Side-chain replacements in a minibinder against a Nocardiaceae CBS domain protein

This site on a CBS domain protein from Nocardiaceae asks a binder to cover nonpolar side chains while also accommodating acidic groups and exposed backbone, much of it in loops. All structures and binding outcomes here are predicted, not measured.

Target sequence: MRAGDIMTSRIVAVGEHSTLAQAVRLLADTPDTSLPVVDASGHLVGLVTATDVLERIRNLLESSDIGEAVGGSVTDAMATPVLAMTADTDIEHVAAALGEPGTCAVPVVRGFTPIGMITRLELVRALAHRETGPAPPRRTP

Starting binder: SLSEIYEFFREAAKGGILLSYQDLELLINKVPELHAQVGPDADFSNEFAKIQLEFFRKTKNLKIGSPEYLKVQNEFLEKMLDLAEKLKEKIAQ

In silico complex, binder last:
């Protein structure tokens, strides 16, 4: 079982020139709490969490109102460098990365381009199905 | 100019120069770019993941720019450059 087998291929990314308001809208509409940040070519340049966005907004509110604060840049809130996987990374290495405190999701890349995301929940689901494979196929949600 | 990028990172590692996170992200993205040209290869993918995880684990509680941080940065740079060189050799075949 490899990263490409378990990743979510329906990823939502935010552009590097996007505002915090745009990131908030995308985070509100997705079950994930992380967005890959991409450049104009769609290449991965960072990762932003809901926590990162909200902390940046809070800091900007010290010197501005909410309208000005949410107009701030996503690149000022994002994490870089990003721990990234490729599609043929074995699940044990994915598990090692997502087991680290503060690493809640990892992007999967091909070349520079994010092609998927793996969350802790997706990993847990994949491991549960592996345990219930050929021998006991019964698993409750 | 790929050779020039690698030589820059090797000289930075040798000199103990603190690299920005953007510089490190540039290097991290170069390995997947080369790997895409080789095609599927779990050995390279697993090594790429291990090198990154080691760097993040070792630096998480280190003061940026400390001697301990720079030692870990140097180890990371050398491992990534060695991996990139192996990929370049495979592409040349």
């Amino acid at each position: 079982m490899r990263a490409g087998d378990i990743m979510t291929s329906r990823i939502v990314a935010v552009g590097e020139h996007s505002t915090l308001a745009q990131a908030v809208r995308l985070l509100a509409d997705t079950p994930d709490t992380s967005l890959p940040v991409v450049d104009a070519s769609g290449h991965l340049v960072g990762l932003v969490t809901a926590t990162d966005v909200l902390e940046r907004i809070r800091n900007l509110l010290e010197s501005s109102d909410i309208g000005e604060a949410v107009g701030g840049s996503v690149t000022d809130a994002m994490a870089t460098p990003v721990l990234a996987m490729t599609a043929d990374t074995d699940i044990e290495h994915v598990a090692a990365a997502l087991g680290e405190p503060g690493t809640c999701a990892v992007p999967v890349v091909r070349g520079f381009t994010p092609i998927g995301m793996i969350t802790r929940l997706e990993l847990v689901r994949a491991l549960a199905h592996r345990e219930t494979g050929p021998a006991p196929p019964r698993r409750t949600p | 100019s790929l050779s020039e990028i690698y030589e820059f990172f090797r000289e930075a590692a040798k000199g103990g120069i603190l690299l920005s996170y953007q510089d490190l992200e540039l290097l991290i993205n170069k390995v997947p770019e080369l790997h895409a040209q080789v095609g599927p290869d779990a050995d390279f993918s697993n090594e790429f993941a291990k090198i990154q995880l080691e760097f993040f684990r070792k630096t998480k509680n280190l003061k940026i720019g400390s001697p301990e941080y720079l030692k870990v940065q140097n180890e990371f740079l050398e491992k990534m450059l060695d991996l990139a060189e192996k990929l370049k050799e495979k592409i040349a075949q």

Binder helix 2 lies against target Pro81 and Phe112, while helix 3 runs from target Asp88 and Asp90 past Leu83 to Glu100. Each candidate is compared with the parent sequence, meaning the best design so far.

Candidate 1. The binder carrying K60N is predicted to underperform the parent sequence. Lys60, on helix 3, hydrogen-bonds to the backbone of target Pro101. Asparagine may be too short to reach it, though the variant has no reliable placement to confirm this.

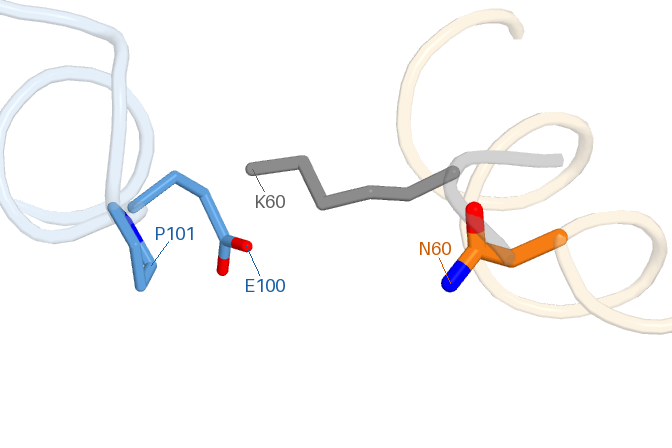
K60N overlaid on the parent's pose near target Glu100 and Pro101, with the old side chain gray, the new one orange and target residues blue. These views use one predicted model apiece and draw its polar contacts as dashes; the text goes by what most predictions agree on, which may be fewer bonds.

Candidate 2. With K60Y, the binder is expected to grip the target worse. Again, no dependable bound arrangement emerges. Since neither a small amide nor a large ring substitutes, lysine's flexible reach or its charge near target Glu100 probably matters. Lys60 stays.

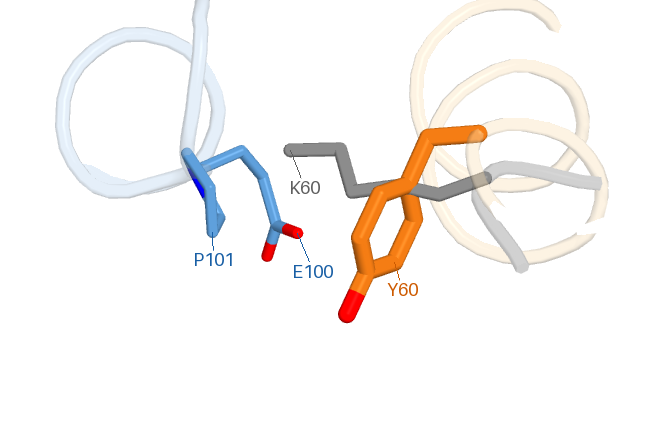
K60Y beside target Glu100 and Pro101.

Candidate 3. Were the binder to take on A42M, the predicted result would be a large loss of binding. Ala42 begins helix 3, where its backbone hydrogen-bonds to target Asp88. Methionine may crowd this close approach, but the variant's position is uncertain. Ala42 stays.

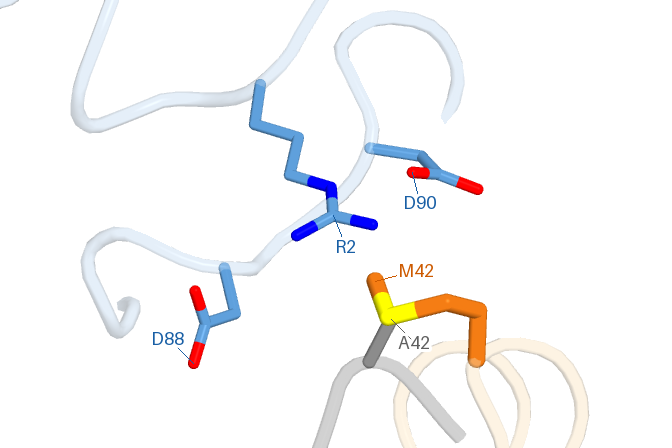
A42M with target Arg2, Asp88 and Asp90.

Candidate 4. Carrying P32A, the binder outperforms the parent sequence in predicted binding. Pro32 rests against target Val109 and Gly111; alanine keeps only Gly111, while binder His35 gains contact with target Thr86. Restoring a backbone NH plausibly steadies helix 2. P32A is carried forward.

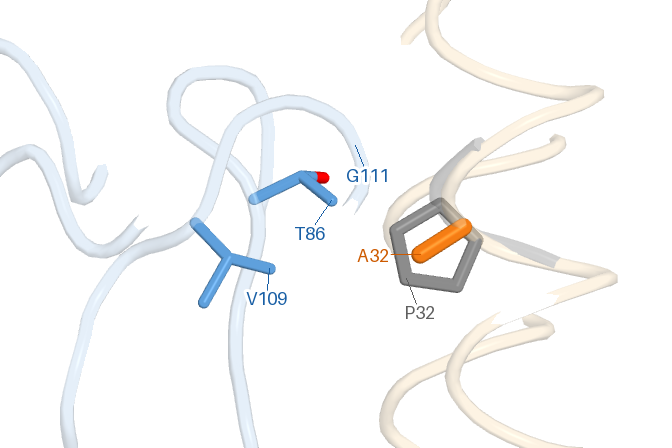
P32A with target Thr86, Val109 and Gly111.

Candidate 5. With Y21Q, the modelled grip improves. Glutamine lies against target Thr80 and Pro81 as tyrosine does, so this helix 2 position seems not to need a ring. Binder Leu24 now meets Pro81 and His35 leaves target Thr86, suggesting that the helix settles differently. Y21Q is kept.

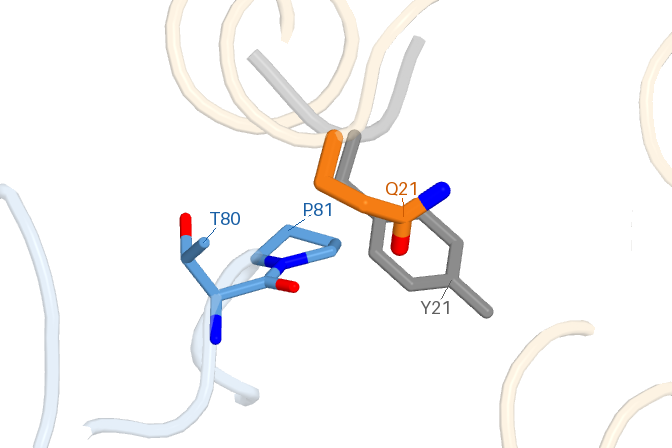
Y21Q beside target Thr80 and Pro81.

Candidate 6. Taking on R57Q would be expected to weaken binding. Arg57, on helix 3, forms a salt bridge with target Glu100. Glutamine still touches and hydrogen-bonds to that acid, but a neutral amide is probably a poorer partner. Binder Ser45 and Gln52 also lose packing against target Thr89 and Leu83, respectively. Arg57 stays.

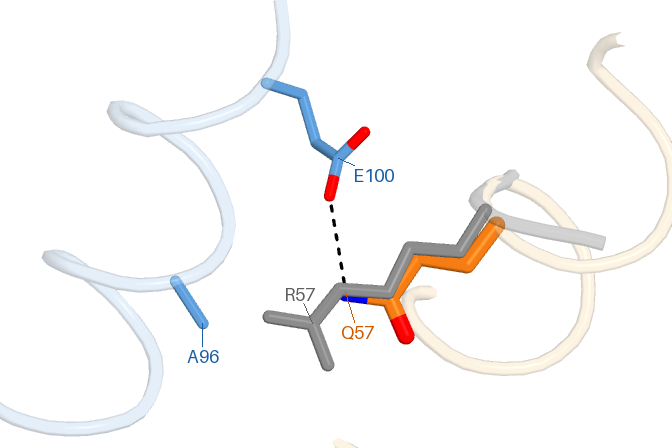
R57Q with target Ala96 and Glu100.

Candidate 7. The binder carrying F56L falls far below the parent sequence in computed binding. From helix 3, Phe56 spans target Pro81, Val82 and Leu83, whereas leucine reaches only Leu83. Binder Asn29 also loses its hydrogen bond to the target Leu44 backbone, and Ala36 leaves target Arg110, so the cost may involve a disturbance of helix 2. Phe56 stays.

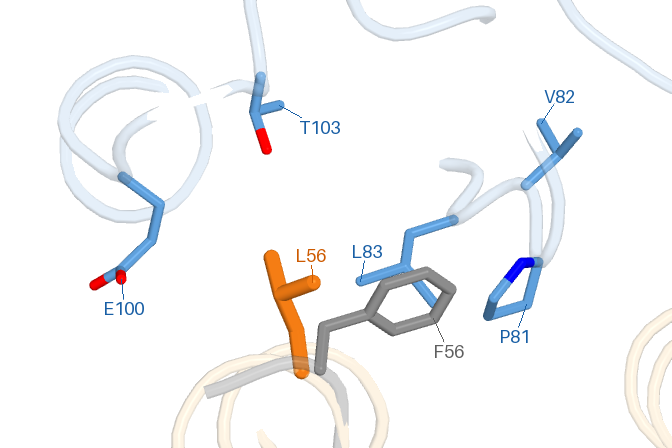
F56L with target Pro81, Val82, Leu83, Glu100 and Thr103.

Candidate 8. With F48M, the predicted grip is far worse. Phe48, on helix 3, sits against target Thr86, while methionine finds no lasting contact. Packing of binder Ala36 on target Arg110 and of Gln52 on target Leu83 also disappears. The rigid ring may brace the surrounding interface, and it is retained.

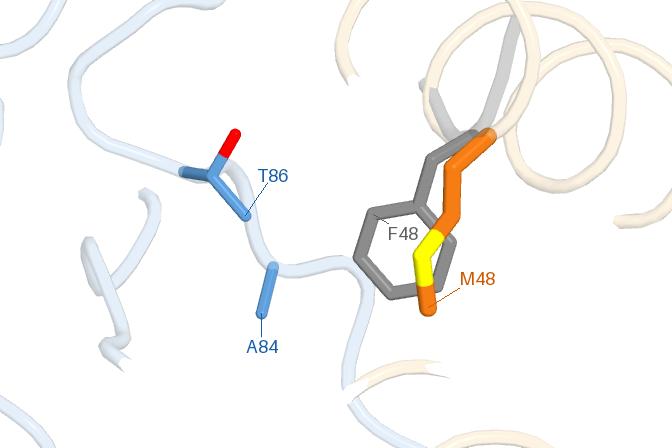
F48M near target Ala84 and Thr86.

Candidate 9. Were the binder to adopt N46K, predicted binding would drop sharply. Asn46, on helix 3, hydrogen-bonds to both backbone and side chain of target Asp90 and touches His93. The lysine variant cannot be placed with confidence. A short amide's geometry apparently counts for more here than an opposite charge, and Asn46 stays.

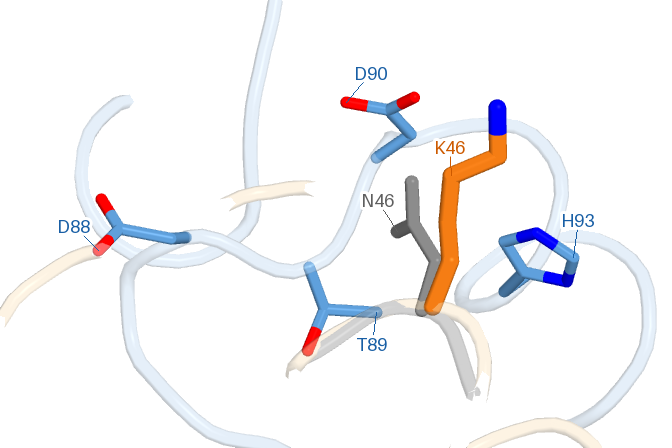
N46K overlaid on the parent's pose, with target Asp88, Thr89, Asp90 and His93.

Candidate 10. Carrying L24Y, the binder is predicted to underperform the parent sequence. Either side chain touches target Pro81, but with tyrosine, neighbouring binder Glu25 loses both Pro81 and its hydrogen bond to the target Val82 backbone. Binder Gln52 also leaves target Leu83. The larger ring may push these residues out of place, and Leu24 stays.

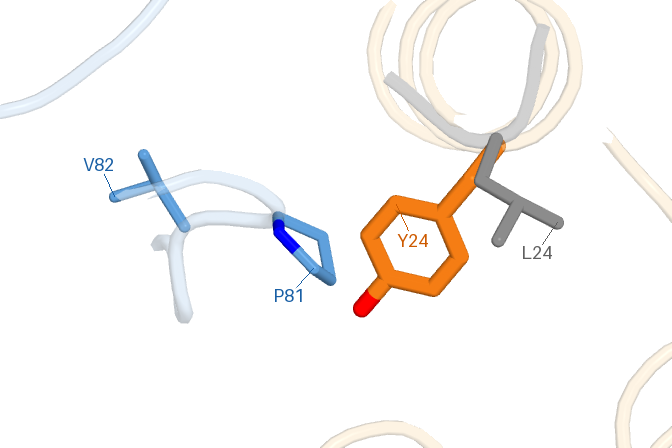
L24Y beside target Pro81 and Val82.

Candidate 11. With E25Q, the binder is expected to grip better. Both versions of this helix 2 residue contact target Val45 and Pro81 and hydrogen-bond to the Val82 backbone, so the contacts do not explain the gain. A neutral amide may simply cost less to bury than a carboxylate. E25Q is carried forward.

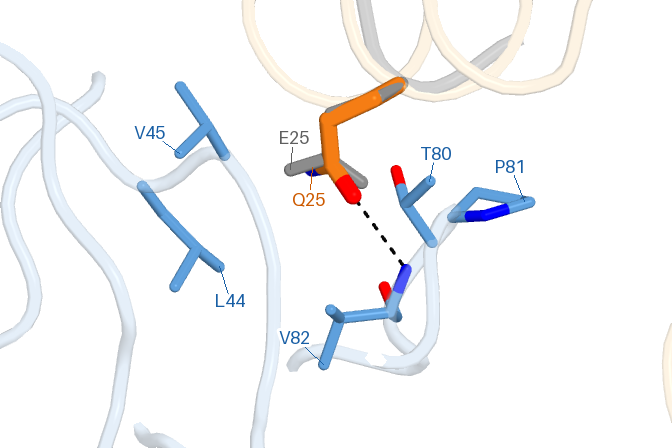
E25Q with target Leu44, Val45, Thr80, Pro81 and Val82.

Candidate 12. Taking on K30A+H35I would bring a predicted improvement in binding. On helix 2, Lys30 leans on target Phe112, which Ala30 only grazes, while His35 and Ile35 each contact target Thr86 in this background. Alanine may favor the helix and isoleucine may suit the threonine methyl group, but neither replacement can be credited alone. Both are kept.

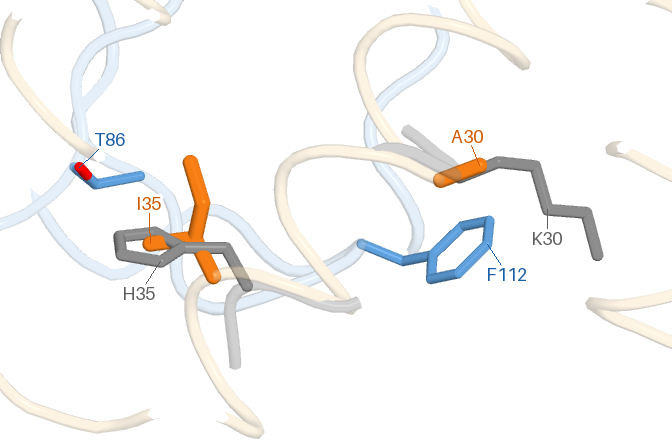
K30A+H35I with target Thr86 and Phe112.

Candidate 13. The binder carrying Q52Y trails the parent sequence in modelled binding. Gln52, on helix 3, touches target Leu83 and hydrogen-bonds to the Ala84 backbone. Tyrosine covers Pro81 through Leu83 and bonds to the Val82 and Leu83 backbone instead. Binder Phe56 meanwhile trades Pro81 and Val82 for target Glu100, so the new contacts may come at the expense of a better fit. Gln52 stays.

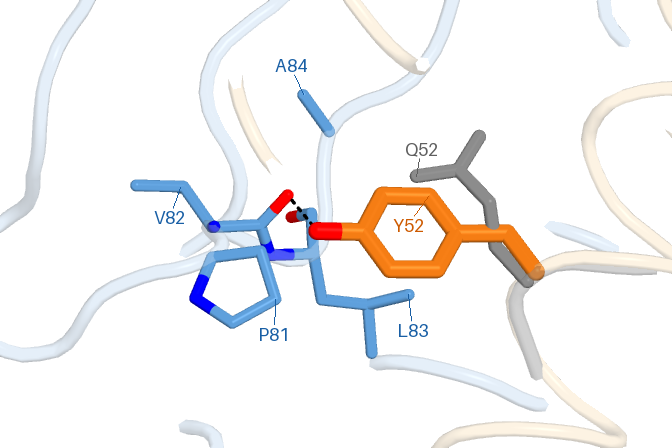
Q52Y with target Pro81, Val82, Leu83 and Ala84.

Candidate 14. With F56K, the predicted grip is about the same. Lysine gives up the ring's packing and only brushes target Leu83 and Thr103. Binder Lys60 loses the salt bridge it now makes with target Glu100, while Gln25 gains target Val82 and Leu53 gains Glu100. These shifts may offset one another, but they do not clearly explain why lysine is tolerated when leucine is not. Phe56 stays.

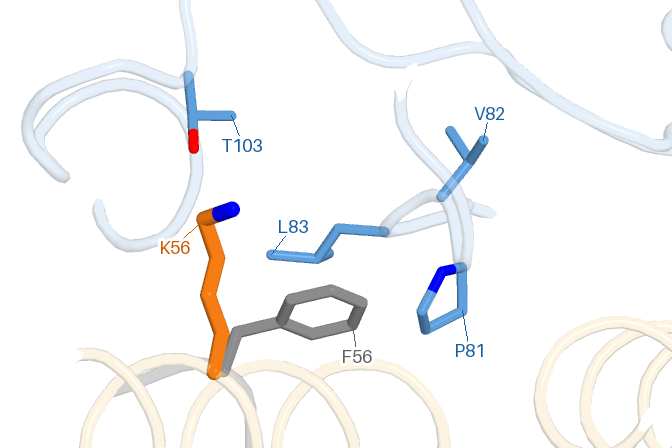
F56K with target Pro81, Val82, Leu83 and Thr103.

Candidate 15. Were the binder to take on V38A, essentially no change in binding would be expected. Neither side chain at this helix 2 position makes sustained contact with the target, which probably explains the tolerance. The parent sequence is unchanged.

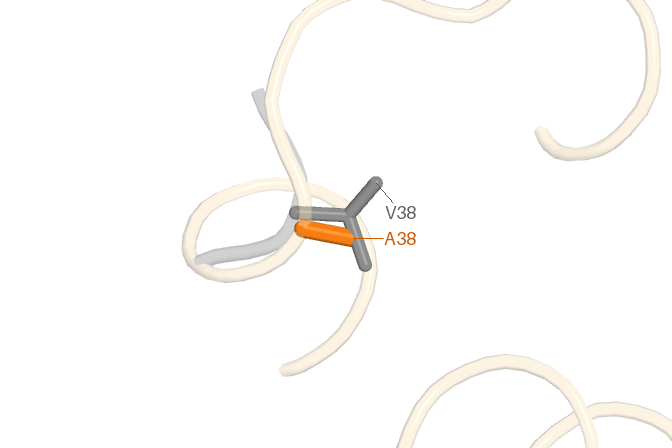
V38A, with no target residue near enough to draw.

Candidate 16. Carrying I28S, the binder roughly matches the parent sequence in predicted binding. Ile28, on helix 2, only skims target Pro81, Val82 and Ala84, so little seems lost when serine makes no stable contact. A new hydrogen bond from binder Gln21 to the target Thr80 backbone may also compensate. Ile28 stays.

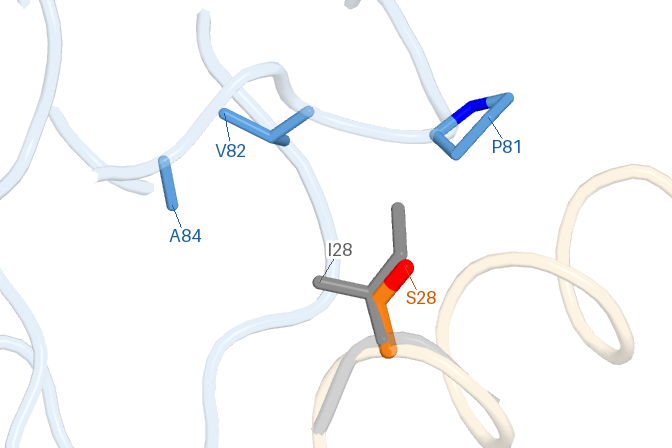
I28S near target Pro81, Val82 and Ala84.

The best design overall is candidate 12, which carries Y21Q+E25Q+K30A+P32A+H35I. Its interface is modelled with confidence, and it is predicted to bind far better than the starting binder.

Final binder: SLSEIYEFFREAAKGGILLSQQDLQLLINAVAELIAQVGPDADFSNEFAKIQLEFFRKTKNLKIGSPEYLKVQNEFLEKMLDLAEKLKEKIAQ

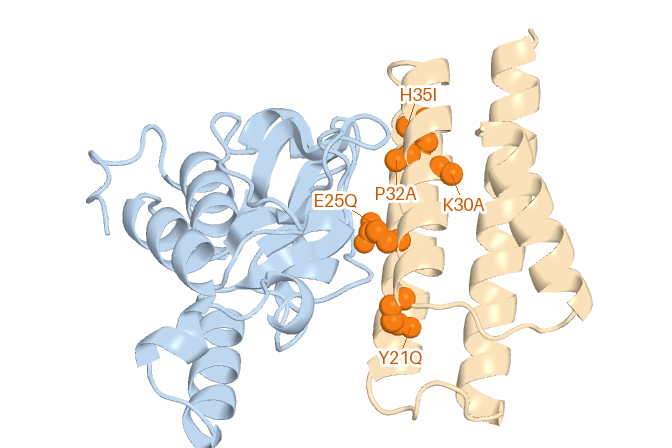
The final complex, with the target pale blue, the binder pale orange and the side chains that differ from the start as orange spheres.

On binder helix 2, the predictions favor neutral side chains of moderate size around target Pro81: Gln21, Leu24 and Gln25, the last bonding to the target backbone. They also prefer alanine to proline at position 32, and favor Ala30 with Ile35 as a pair. Positions 28 and 38 tolerate smaller residues.

On helix 3, they favor a small Ala42 near target Asp88, the Asn46 amide at target Asp90, the Phe48 ring on target Thr86, the Gln52 amide at the target Ala84 backbone, and positively charged Arg57 and Lys60 beside target Glu100. Position 56 accepts phenylalanine or lysine, but not leucine. The changes to avoid are added bulk at positions 24, 42 and 52, lysine at 46, methionine at 48, and loss of positive charge facing Glu100.